Engineer: The target is a DUF2283 domain-containing protein from Arthrobacter: MKLRVKMSRGDGAAYVNVRGGDVEDSLELSPPRGGPLEVVADVDAAGRLLGLELIGDAERALTMLREPGFWQELADGEGAAGEPFAADLRRIGATLIEAGPDAVFVLRYGD

The starting binder is a nanobody, numbered sequentially along its chain: DVQLVESGGGLVQPGGSLRLSCAASGDTKNIHVMGWYRQAPGKQRELVATIRVKGHKYYADSVKGRFTISRDNAKNTVYLQMNSLRPEDTAVYYCNARRIYAGGDMEEYWGQGTLVTVSS

A model of the two together, with the target as the first chain:
Amino acid sequence: MKLRVKMSRGDGAAYVNVRGGDVEDSLELSPPRGGPLEVVADVDAAGRLLGLELIGDAERALTMLREPGFWQELADGEGAAGEPFAADLRRIGATLIEAGPDAVFVLRYGD
Amino acid sequence: DVQLVESGGGLVQPGGSLRLSCAASGDTKNIHVMGWYRQAPGKQRELVATIRVKGHKYYADSVKGRFTISRDNAKNTVYLQMNSLRPEDTAVYYCNARRIYAGGDMEEYWGQGTLVTVSS
Repeated sequence: MKLRVKMSRGDGAAYVNVRGGDVEDSLELSPPRGGPLEVVADVDAAGRLLGLELIGDAERALTMLREPGFWQELADGEGAAGEPFAADLRRIGATLIEAGPDAVFVLRYGD
Repeated sequence: DVQLVESGGGLVQPGGSLRLSCAASGDTKNIHVMGWYRQAPGKQRELVATIRVKGHKYYADSVKGRFTISRDNAKNTVYLQMNSLRPEDTAVYYCNARRIYAGGDMEEYWGQGTLVTVSS
């Protein structure tokens, strides 16, 4: 599995595409290890993760997205194992452990 | 396709206020995020503020407490109220909109920009 990450032109936001669907809600998450970076999850009506936006520092966001611990810490902060949302986050972390940082595919705007 | 048209830029003294508007037209279904970026001469374009369709707002640290973003979903219009303006806020301000397709791909749209000059 590849994580597709799209960077906005001004390098102020990174968006991780997980699955297609209609956004029902957007949930503000506490980013691991604090900092000025905001993390917002888009979920569908079933609570499944559609995408994740990291706002404020896109280069820092790219560093964090490649870390399996980032995803696992987000999952631990948002609920118990087995919930669709937390399960999606843990699956992404596990994929990075197996495939390494090259599983993150980055599209920069203006390429 | 989506067109974004900015308005409200101009010349203002330090400490003054301006309100920017950005109207979206065309295929505006599923525009999920709208916001403002700015670019000063010789600098890279930087994020200023965003607002999601469900109301979540983000502000860059440099503008927190001075700028307020708002959205009129019925008009597909986003506003940026800029108060306590400083010379370092001088830049071309660009409206930005993002749409997420059902396949999980994202499209990004930009306006042509409106100039804000803060000077004595």

Analyst: All structures and binding effects here are computed predictions, not experimental measurements.

Engineer: The binder's Glu108, in CDR3, rests against target Ser8. What consequence does Glu108→Met have for binding?

Analyst: Predicted binding becomes weaker, and the variant has no reliable docked position. An uncharged, greasy side chain may suit this polar edge poorly.

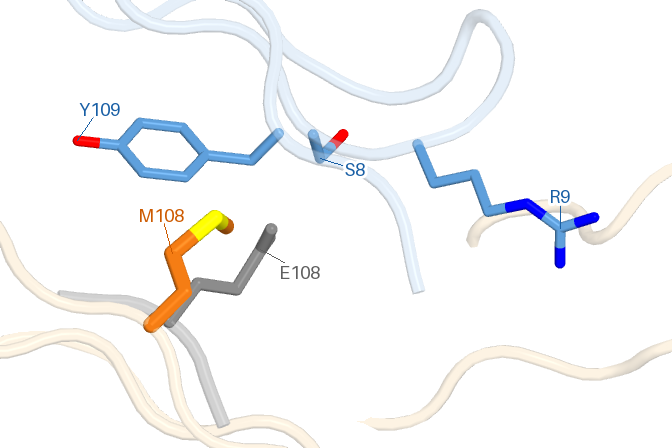
Glu108→Met near target Ser8, Arg9 and Tyr109, with the old side chain gray, the new one orange and target residues blue. These views use one predicted model apiece and draw its polar contacts as dashes; the text follows the consensus of the predictions, so the two can differ.

Engineer: In CDR2, Arg52 contacts target Val40 and forms salt bridges with Asp42 and Glu53, while Tyr58 lies against target Glu38, Ile55 and Gly56. Gly104's backbone hydrogen-bonds to target Asn17. Would Arg52→Thr, Tyr58→Ile and Gly104→Thr make the binder worse or better?

Analyst: Worse, in the prediction, with no trustworthy pose. Threonine cannot replace arginine's salt bridges, though any of the edits could contribute.

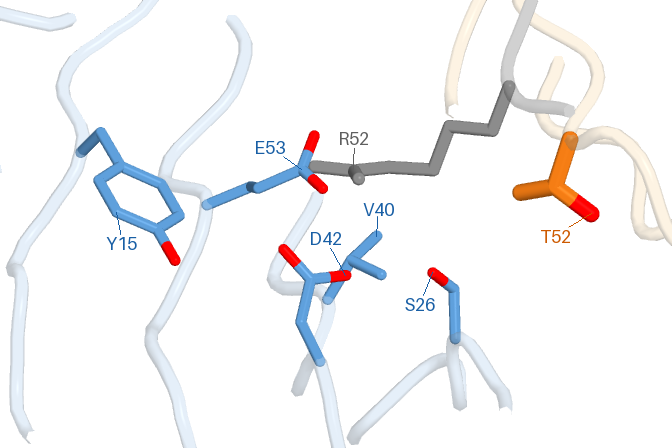
Arg52→Thr with target Tyr15, Ser26, Val40, Asp42 and Glu53.

Engineer: Take Arg52→Ile, Asp105→Glu and Glu108→Asn. Arg52 pairs with those two acids, Asp105 grazes target Arg4 and Asn17, and Glu108 meets target Ser8. Does this variant gain or lose affinity?

Analyst: It loses a great deal of predicted affinity and cannot be placed with confidence. Removing the positive charge beside the target's acids is again a suspect, though not tested alone.

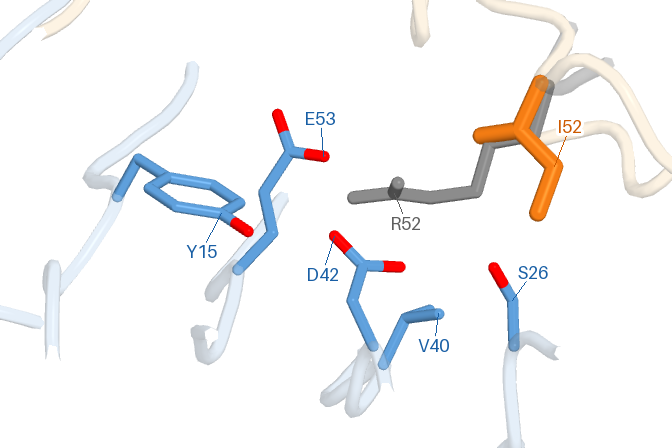
Arg52→Ile, overlaid on the earlier design's pose, with target Tyr15, Ser26, Val40, Asp42 and Glu53.

Engineer: Gly103 only brushes target Gly20. Is the Gly103→Ala variant a poorer binder?

Analyst: No, it is modelled as about equivalent. Alanine also just skims Gly20, so its methyl group seems to add little. The starting design remains the template for further edits.

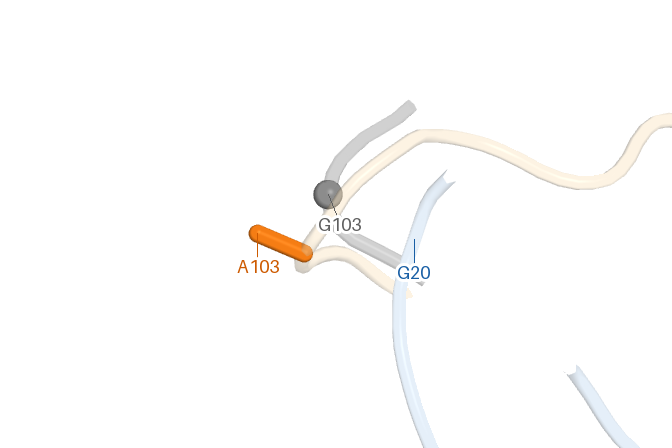
Gly103→Ala beside target Gly20.

Engineer: His56 sits against target Glu28 and Val40, and Ile100 against target Tyr15. Which way does binding move with His56→Tyr and Ile100→Asn?

Analyst: Upward: predicted binding improves, and this becomes the template. Tyr56 keeps histidine's contacts and hydrogen-bonds to target Glu38, while Asn100 bonds to the backbone of target Arg19. Lys54 also gains a salt bridge with target Glu24, although framework contacts with target Ser8 and Tyr109 go. The new polar bonds plausibly help, but neither edit can be credited alone.

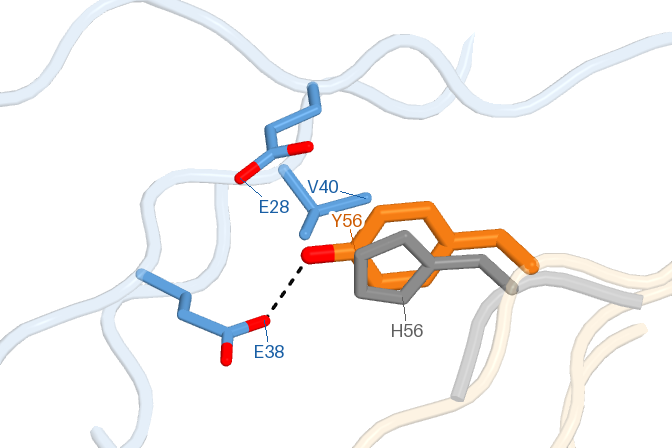
His56→Tyr with target Glu28, Glu38 and Val40.

Engineer: Glu108 now sits at the fringe of target Ser8 and Arg9. What does Glu108→Asp do to binding?

Analyst: It is predicted to become weaker. The shorter acid actually forms a salt bridge with target Lys6, so the contacts don't explain the loss.

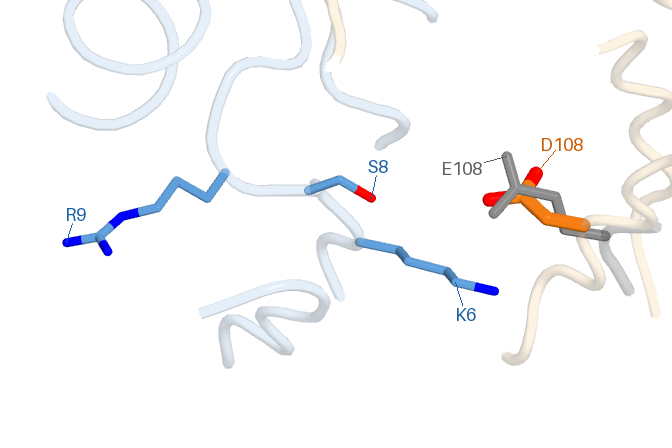
Glu108→Asp with target Lys6, Ser8 and Arg9.

Engineer: In CDR1, His32 touches target Val23 and hydrogen-bonds to Asp42. Would His32→Phe be worse or better?

Analyst: Better, by prediction, and it is carried forward. Phenylalanine gives up the hydrogen bond but fits against target Tyr15, Val23 and Asp42, suggesting that this spot rewards a nonpolar ring. Elsewhere, Arg45 gains a backbone hydrogen bond with target Asp11, Val53 meets target Asp25, and Asn100 meets target Gly20.

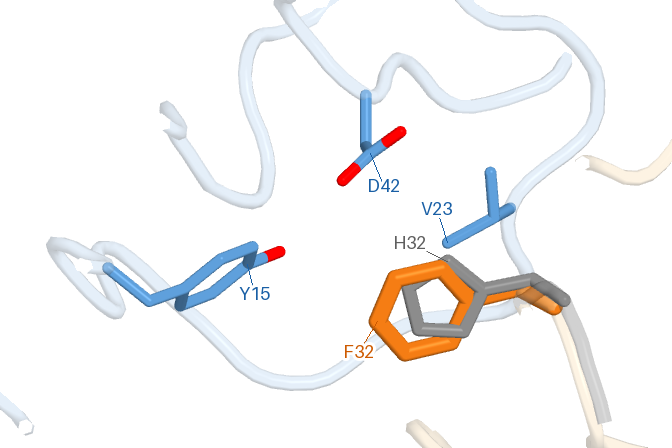
His32→Phe with target Tyr15, Val23 and Asp42.

Engineer: Lys54 pairs with target Glu24 and leans on Asp25. Tyr101 has a backbone hydrogen bond with target Gly21, and Gly103 has no lasting contact. Do Lys54→Gly, Tyr101→Leu and Gly103→Asp gain or lose affinity?

Analyst: Neither; predicted affinity is roughly conserved, and the template stays. Leu101 keeps the backbone bond, which needs no particular side chain, and Asp103 scarcely reaches target Gly20. Lysine's salt bridge goes, perhaps offset by a new one between Asp105 and target Lys6.

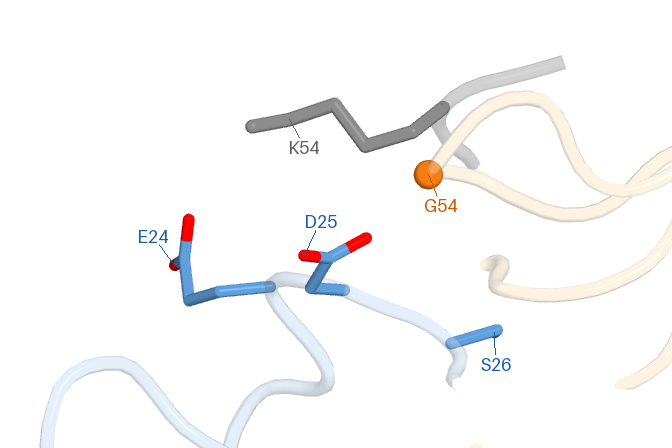
Lys54→Gly with target Glu24, Asp25 and Ser26.

Engineer: Val53 and Lys54 both touch target Asp25, and the lysine pairs with Glu24. Is the variant with Val53→Ile and Lys54→Gly a poorer binder?

Analyst: No, it is expected to bind about equally. Ile53 lies against target Val23 instead, and Gly54 hardly meets Asp25. The lysine's charge pair looks dispensable here.

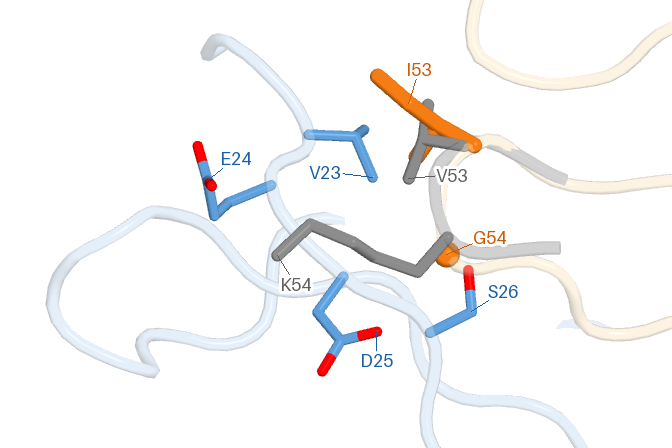
Val53→Ile and Lys54→Gly with target Val23, Glu24, Asp25 and Ser26.

Engineer: Ala102 lightly touches target Gly20 and Gly21. In which direction does Ala102→Glu move binding?

Analyst: There is no clear predicted change. Glutamate only skirts those glycines and target Asp22, apparently finding no partner for its charge.

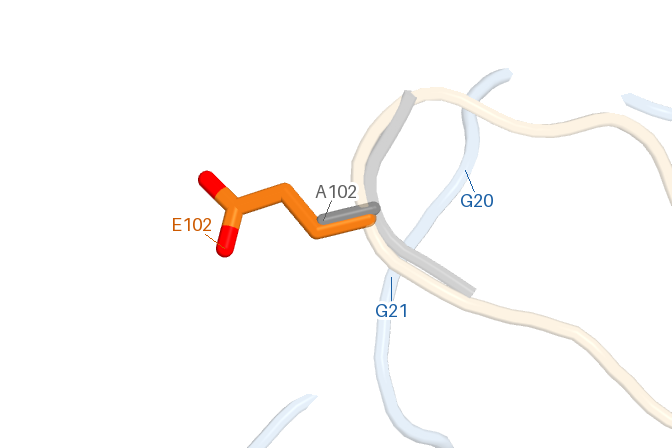
Ala102→Glu beside target Gly20 and Gly21.

Engineer: Phe32 fits against target Tyr15, Val23 and Asp42, Lys54 engages target Glu24 and Asp25, and Gly104 grazes target Gly20. What follows from Phe32→Tyr, Lys54→Thr and Gly104→Asp?

Analyst: Computed binding becomes much weaker. Tyr32 loses the Asp42 contact, and Asn30 loses its hydrogen bond to target Asp22, although Thr54 bonds to target Ser26 and Asp104's backbone to target Asn17. The added hydroxyl may crowd the ring's site, or the new acid may sit badly on an acidic target; the causes aren't separable.

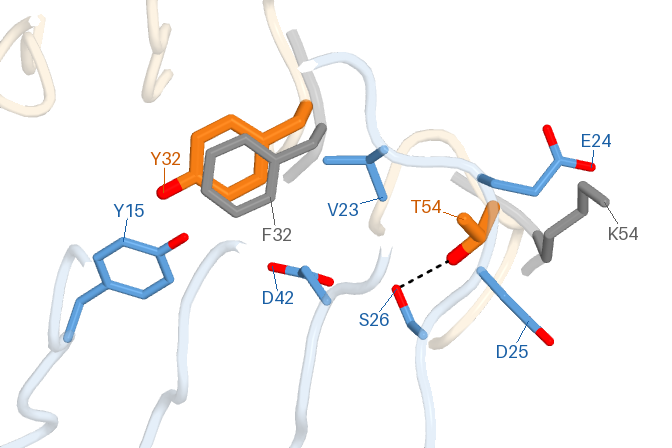
Lys54→Thr and Phe32→Tyr with target Tyr15, Val23, Glu24, Asp25, Ser26 and Asp42.

Engineer: Gly104 makes only that faint contact with target Gly20. Would Gly104→Ala make the binder worse or better?

Analyst: Neither, in the model. Alanine brushes target Asn17 and Gly20. Neighbouring Asp105 gains bonds to target Lys6 and Asn17 without evident benefit, so extra contacts need not mean improvement.

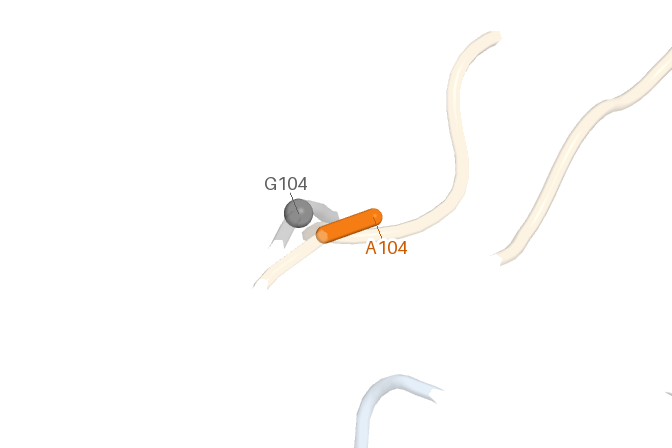
Gly104→Ala, with no target residue close enough to be drawn.

Engineer: Consider Phe32→Tyr, Arg98→Leu and Ala102→Val. Phe32 covers target Tyr15, Val23 and Asp42, Arg98 forms a salt bridge with target Glu53, and Ala102 skims target Gly20 and Gly21. Is affinity gained or lost?

Analyst: Predicted affinity falls sharply, and no dependable pose emerges. Leucine cannot pair with Glu53, and tyrosine at 32 again accompanies a large loss, but neither is isolated.

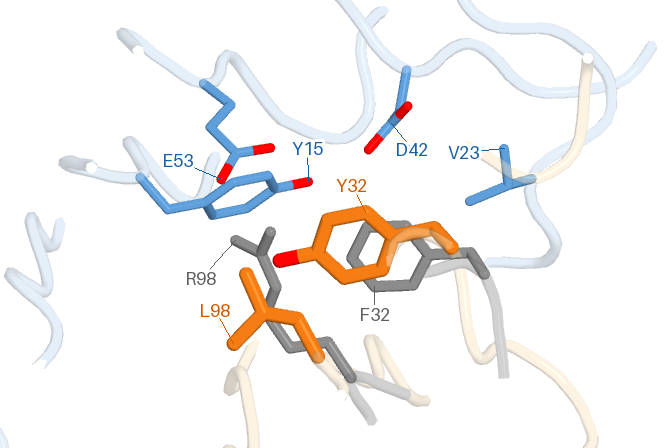
Phe32→Tyr and Arg98→Leu with target Tyr15, Val23, Asp42 and Glu53.

Engineer: Does Lys54→Gly alone, removing the side chain that engages target Glu24 and Asp25, give a poorer binder?

Analyst: No, the prediction is about level, with only a faint Asp25 contact left. This salt bridge is probably worth little, perhaps because water competes for both charges.

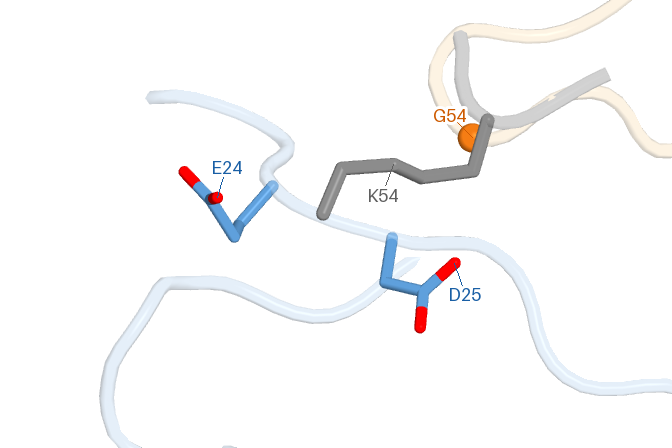
Lys54→Gly with target Glu24 and Asp25.

Engineer: Asp105 forms salt bridges with target Lys2 and Arg4, and Met106 lies against target Lys6 and Tyr15. Which way does binding go with Asp105→Arg and Met106→Arg?

Analyst: Steeply downward, as modelled. The binder shifts, and Arg105 has no stable contact. Arg106 bonds to target Tyr15, Asn17 and Asp42, but Tyr101 loses its backbone bond to target Gly21. The target's basic strand likely repels the added positive charge.

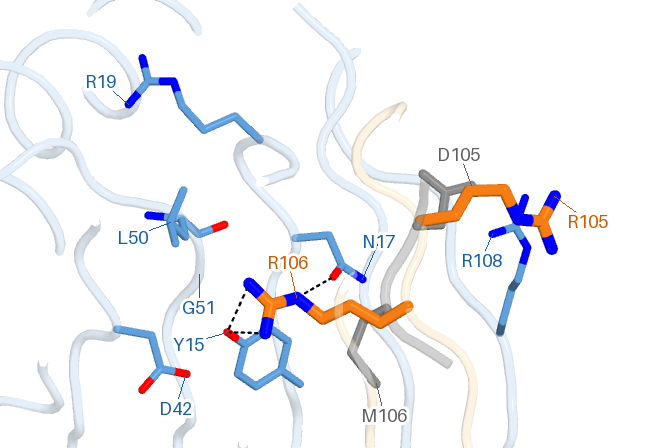
Met106→Arg and Asp105→Arg with target Tyr15, Asn17, Arg19, Asp42, Leu50, Gly51 and Arg108.

Engineer: Phe32 rests on target Tyr15, Val23 and Asp42. Tyr56 covers target Glu28 and Val40 and bonds to Glu38, while Tyr58 touches target Glu38 and Ile55. What is the consequence of Phe32→Gly, Tyr56→Leu and Tyr58→His?

Analyst: Binding is predicted to become far weaker. Gly32 makes no steady contact, Leu56 touches only target Ser26 and Val40, and His58 keeps Ile55 and hydrogen-bonds to Glu38. Shrinking these aromatic side chains together probably sacrifices too much packing.

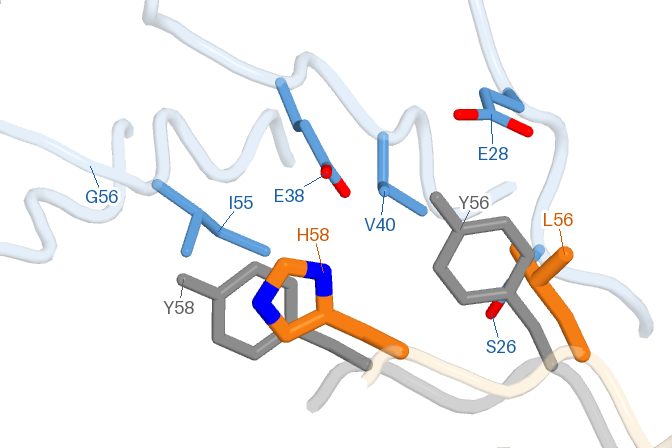
Tyr56→Leu and Tyr58→His with target Ser26, Glu28, Glu38, Val40, Ile55 and Gly56.

Engineer: Tyr101's backbone bonds to target Gly21, Gly104 grazes target Gly20, and Glu108 now pairs with target Lys6. Would Tyr101→Leu, Gly104→Ala and Glu108→Asp be worse or better?

Analyst: Better, according to the prediction, making this the template. Leu101 and Ala104 only skim the target's glycine loop, and Asp108 rests on target Tyr109. Gln44 gains contact with target Arg9, and Asp105 and Met106 with target Asn17, while several earlier polar bonds disappear. On earlier templates, Gly104→Ala alone was neutral and Glu108→Asp alone unfavorable, so the gain may reflect CDR3 settling differently as a whole.

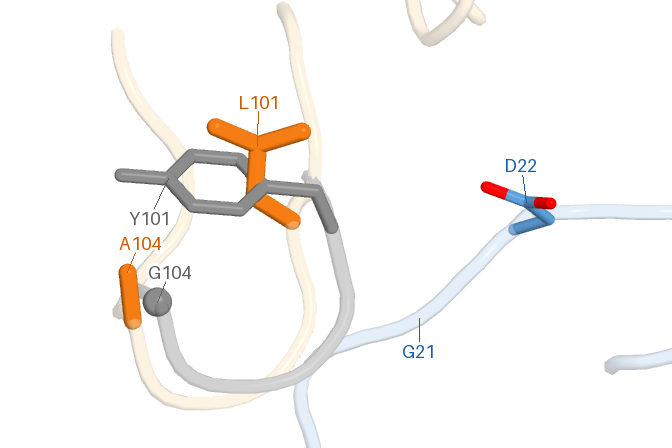
Tyr101→Leu and Gly104→Ala with target Gly21 and Asp22.

Engineer: Asn30 hydrogen-bonds to target Asp22, Tyr58 lies against target Glu38 and Ile55, and Arg99 has no consistent contact. Do Asn30→Gly, Tyr58→Arg and Arg99→Lys gain or lose affinity?

Analyst: Neither; computed affinity holds about steady, and the template is kept. Arg58 retains Ile55 and bonds to the backbone of target Asp11, while Lys99 stays unengaged. Gly30 loses its bond, but Lys29 pairs with target Asp22, possibly compensating.

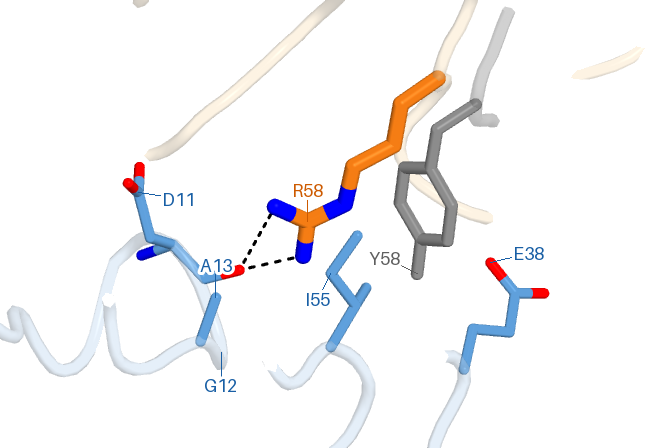
Tyr58→Arg with target Asp11, Gly12, Ala13, Glu38 and Ile55.

Engineer: On this template Ala102 still just brushes target Gly20 and Gly21. Is the Ala102→Glu variant a poorer binder?

Analyst: Yes, it is predicted to be poorer. Glutamate's contacts stay marginal, but Asp105 loses its packing against target Arg4 and Asn17. Since the same edit was neutral before, its effect seems to depend on the surrounding loop.

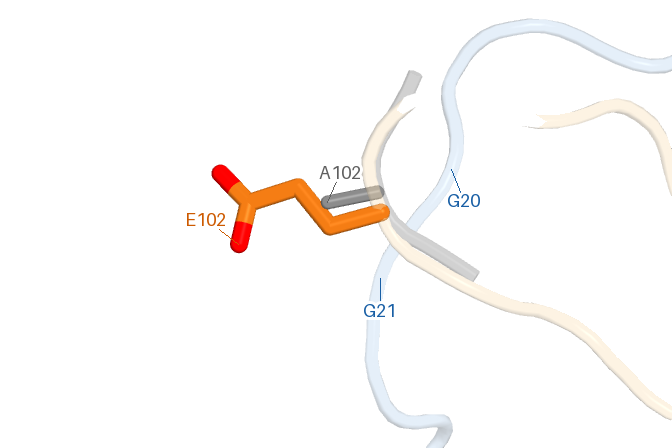
Ala102→Glu beside target Gly20 and Gly21.

Engineer: Which design is best overall, and what does this target want?

Analyst: The best carries His32→Phe, His56→Tyr, Ile100→Asn, Tyr101→Leu, Gly104→Ala and Glu108→Asp. It is predicted to bind far better than the start, with moderate confidence in its interface: DVQLVESGGGLVQPGGSLRLSCAASGDTKNIFVMGWYRQAPGKQRELVATIRVKGYKYYADSVKGRFTISRDNAKNTVYLQMNSLRPEDTAVYYCNARRNLAGADMEDYWGQGTLVTVSS

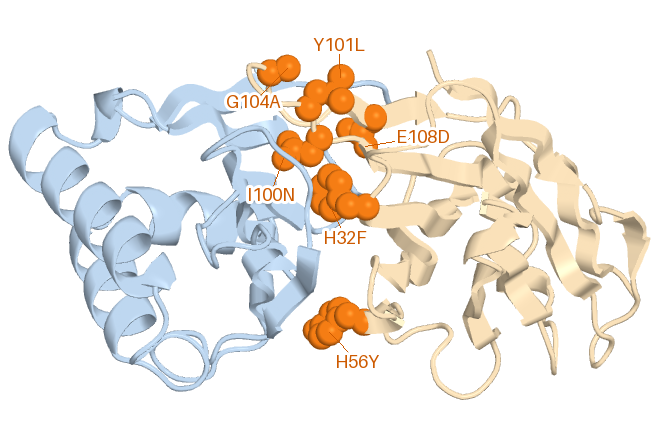
The final complex, with the target pale blue, the binder pale orange and side chains that differ from the start as orange spheres.

Analyst: The predictions favor a nonpolar ring at binder position 32 against target Tyr15 and Val23, the only single edit to improve a template. They also favor keeping Arg52 and Arg98 opposite target Asp42 and Glu53, tyrosine at 56 reaching target Glu38, and polar Asn100 beside the target's glycine loop. Asp105 and Met106 suit target Arg4, Lys6 and Tyr15. Those preferences rest on grouped edits.

Positions 54 and 103 look tolerant, 58 can accept arginine in combination, and acids at 102 and 108 depend on context. The predictions argue against methionine at 108 and, from combined edits, against tyrosine or glycine at 32, uncharged residues at 52 or 98, and paired arginines at 105 and 106.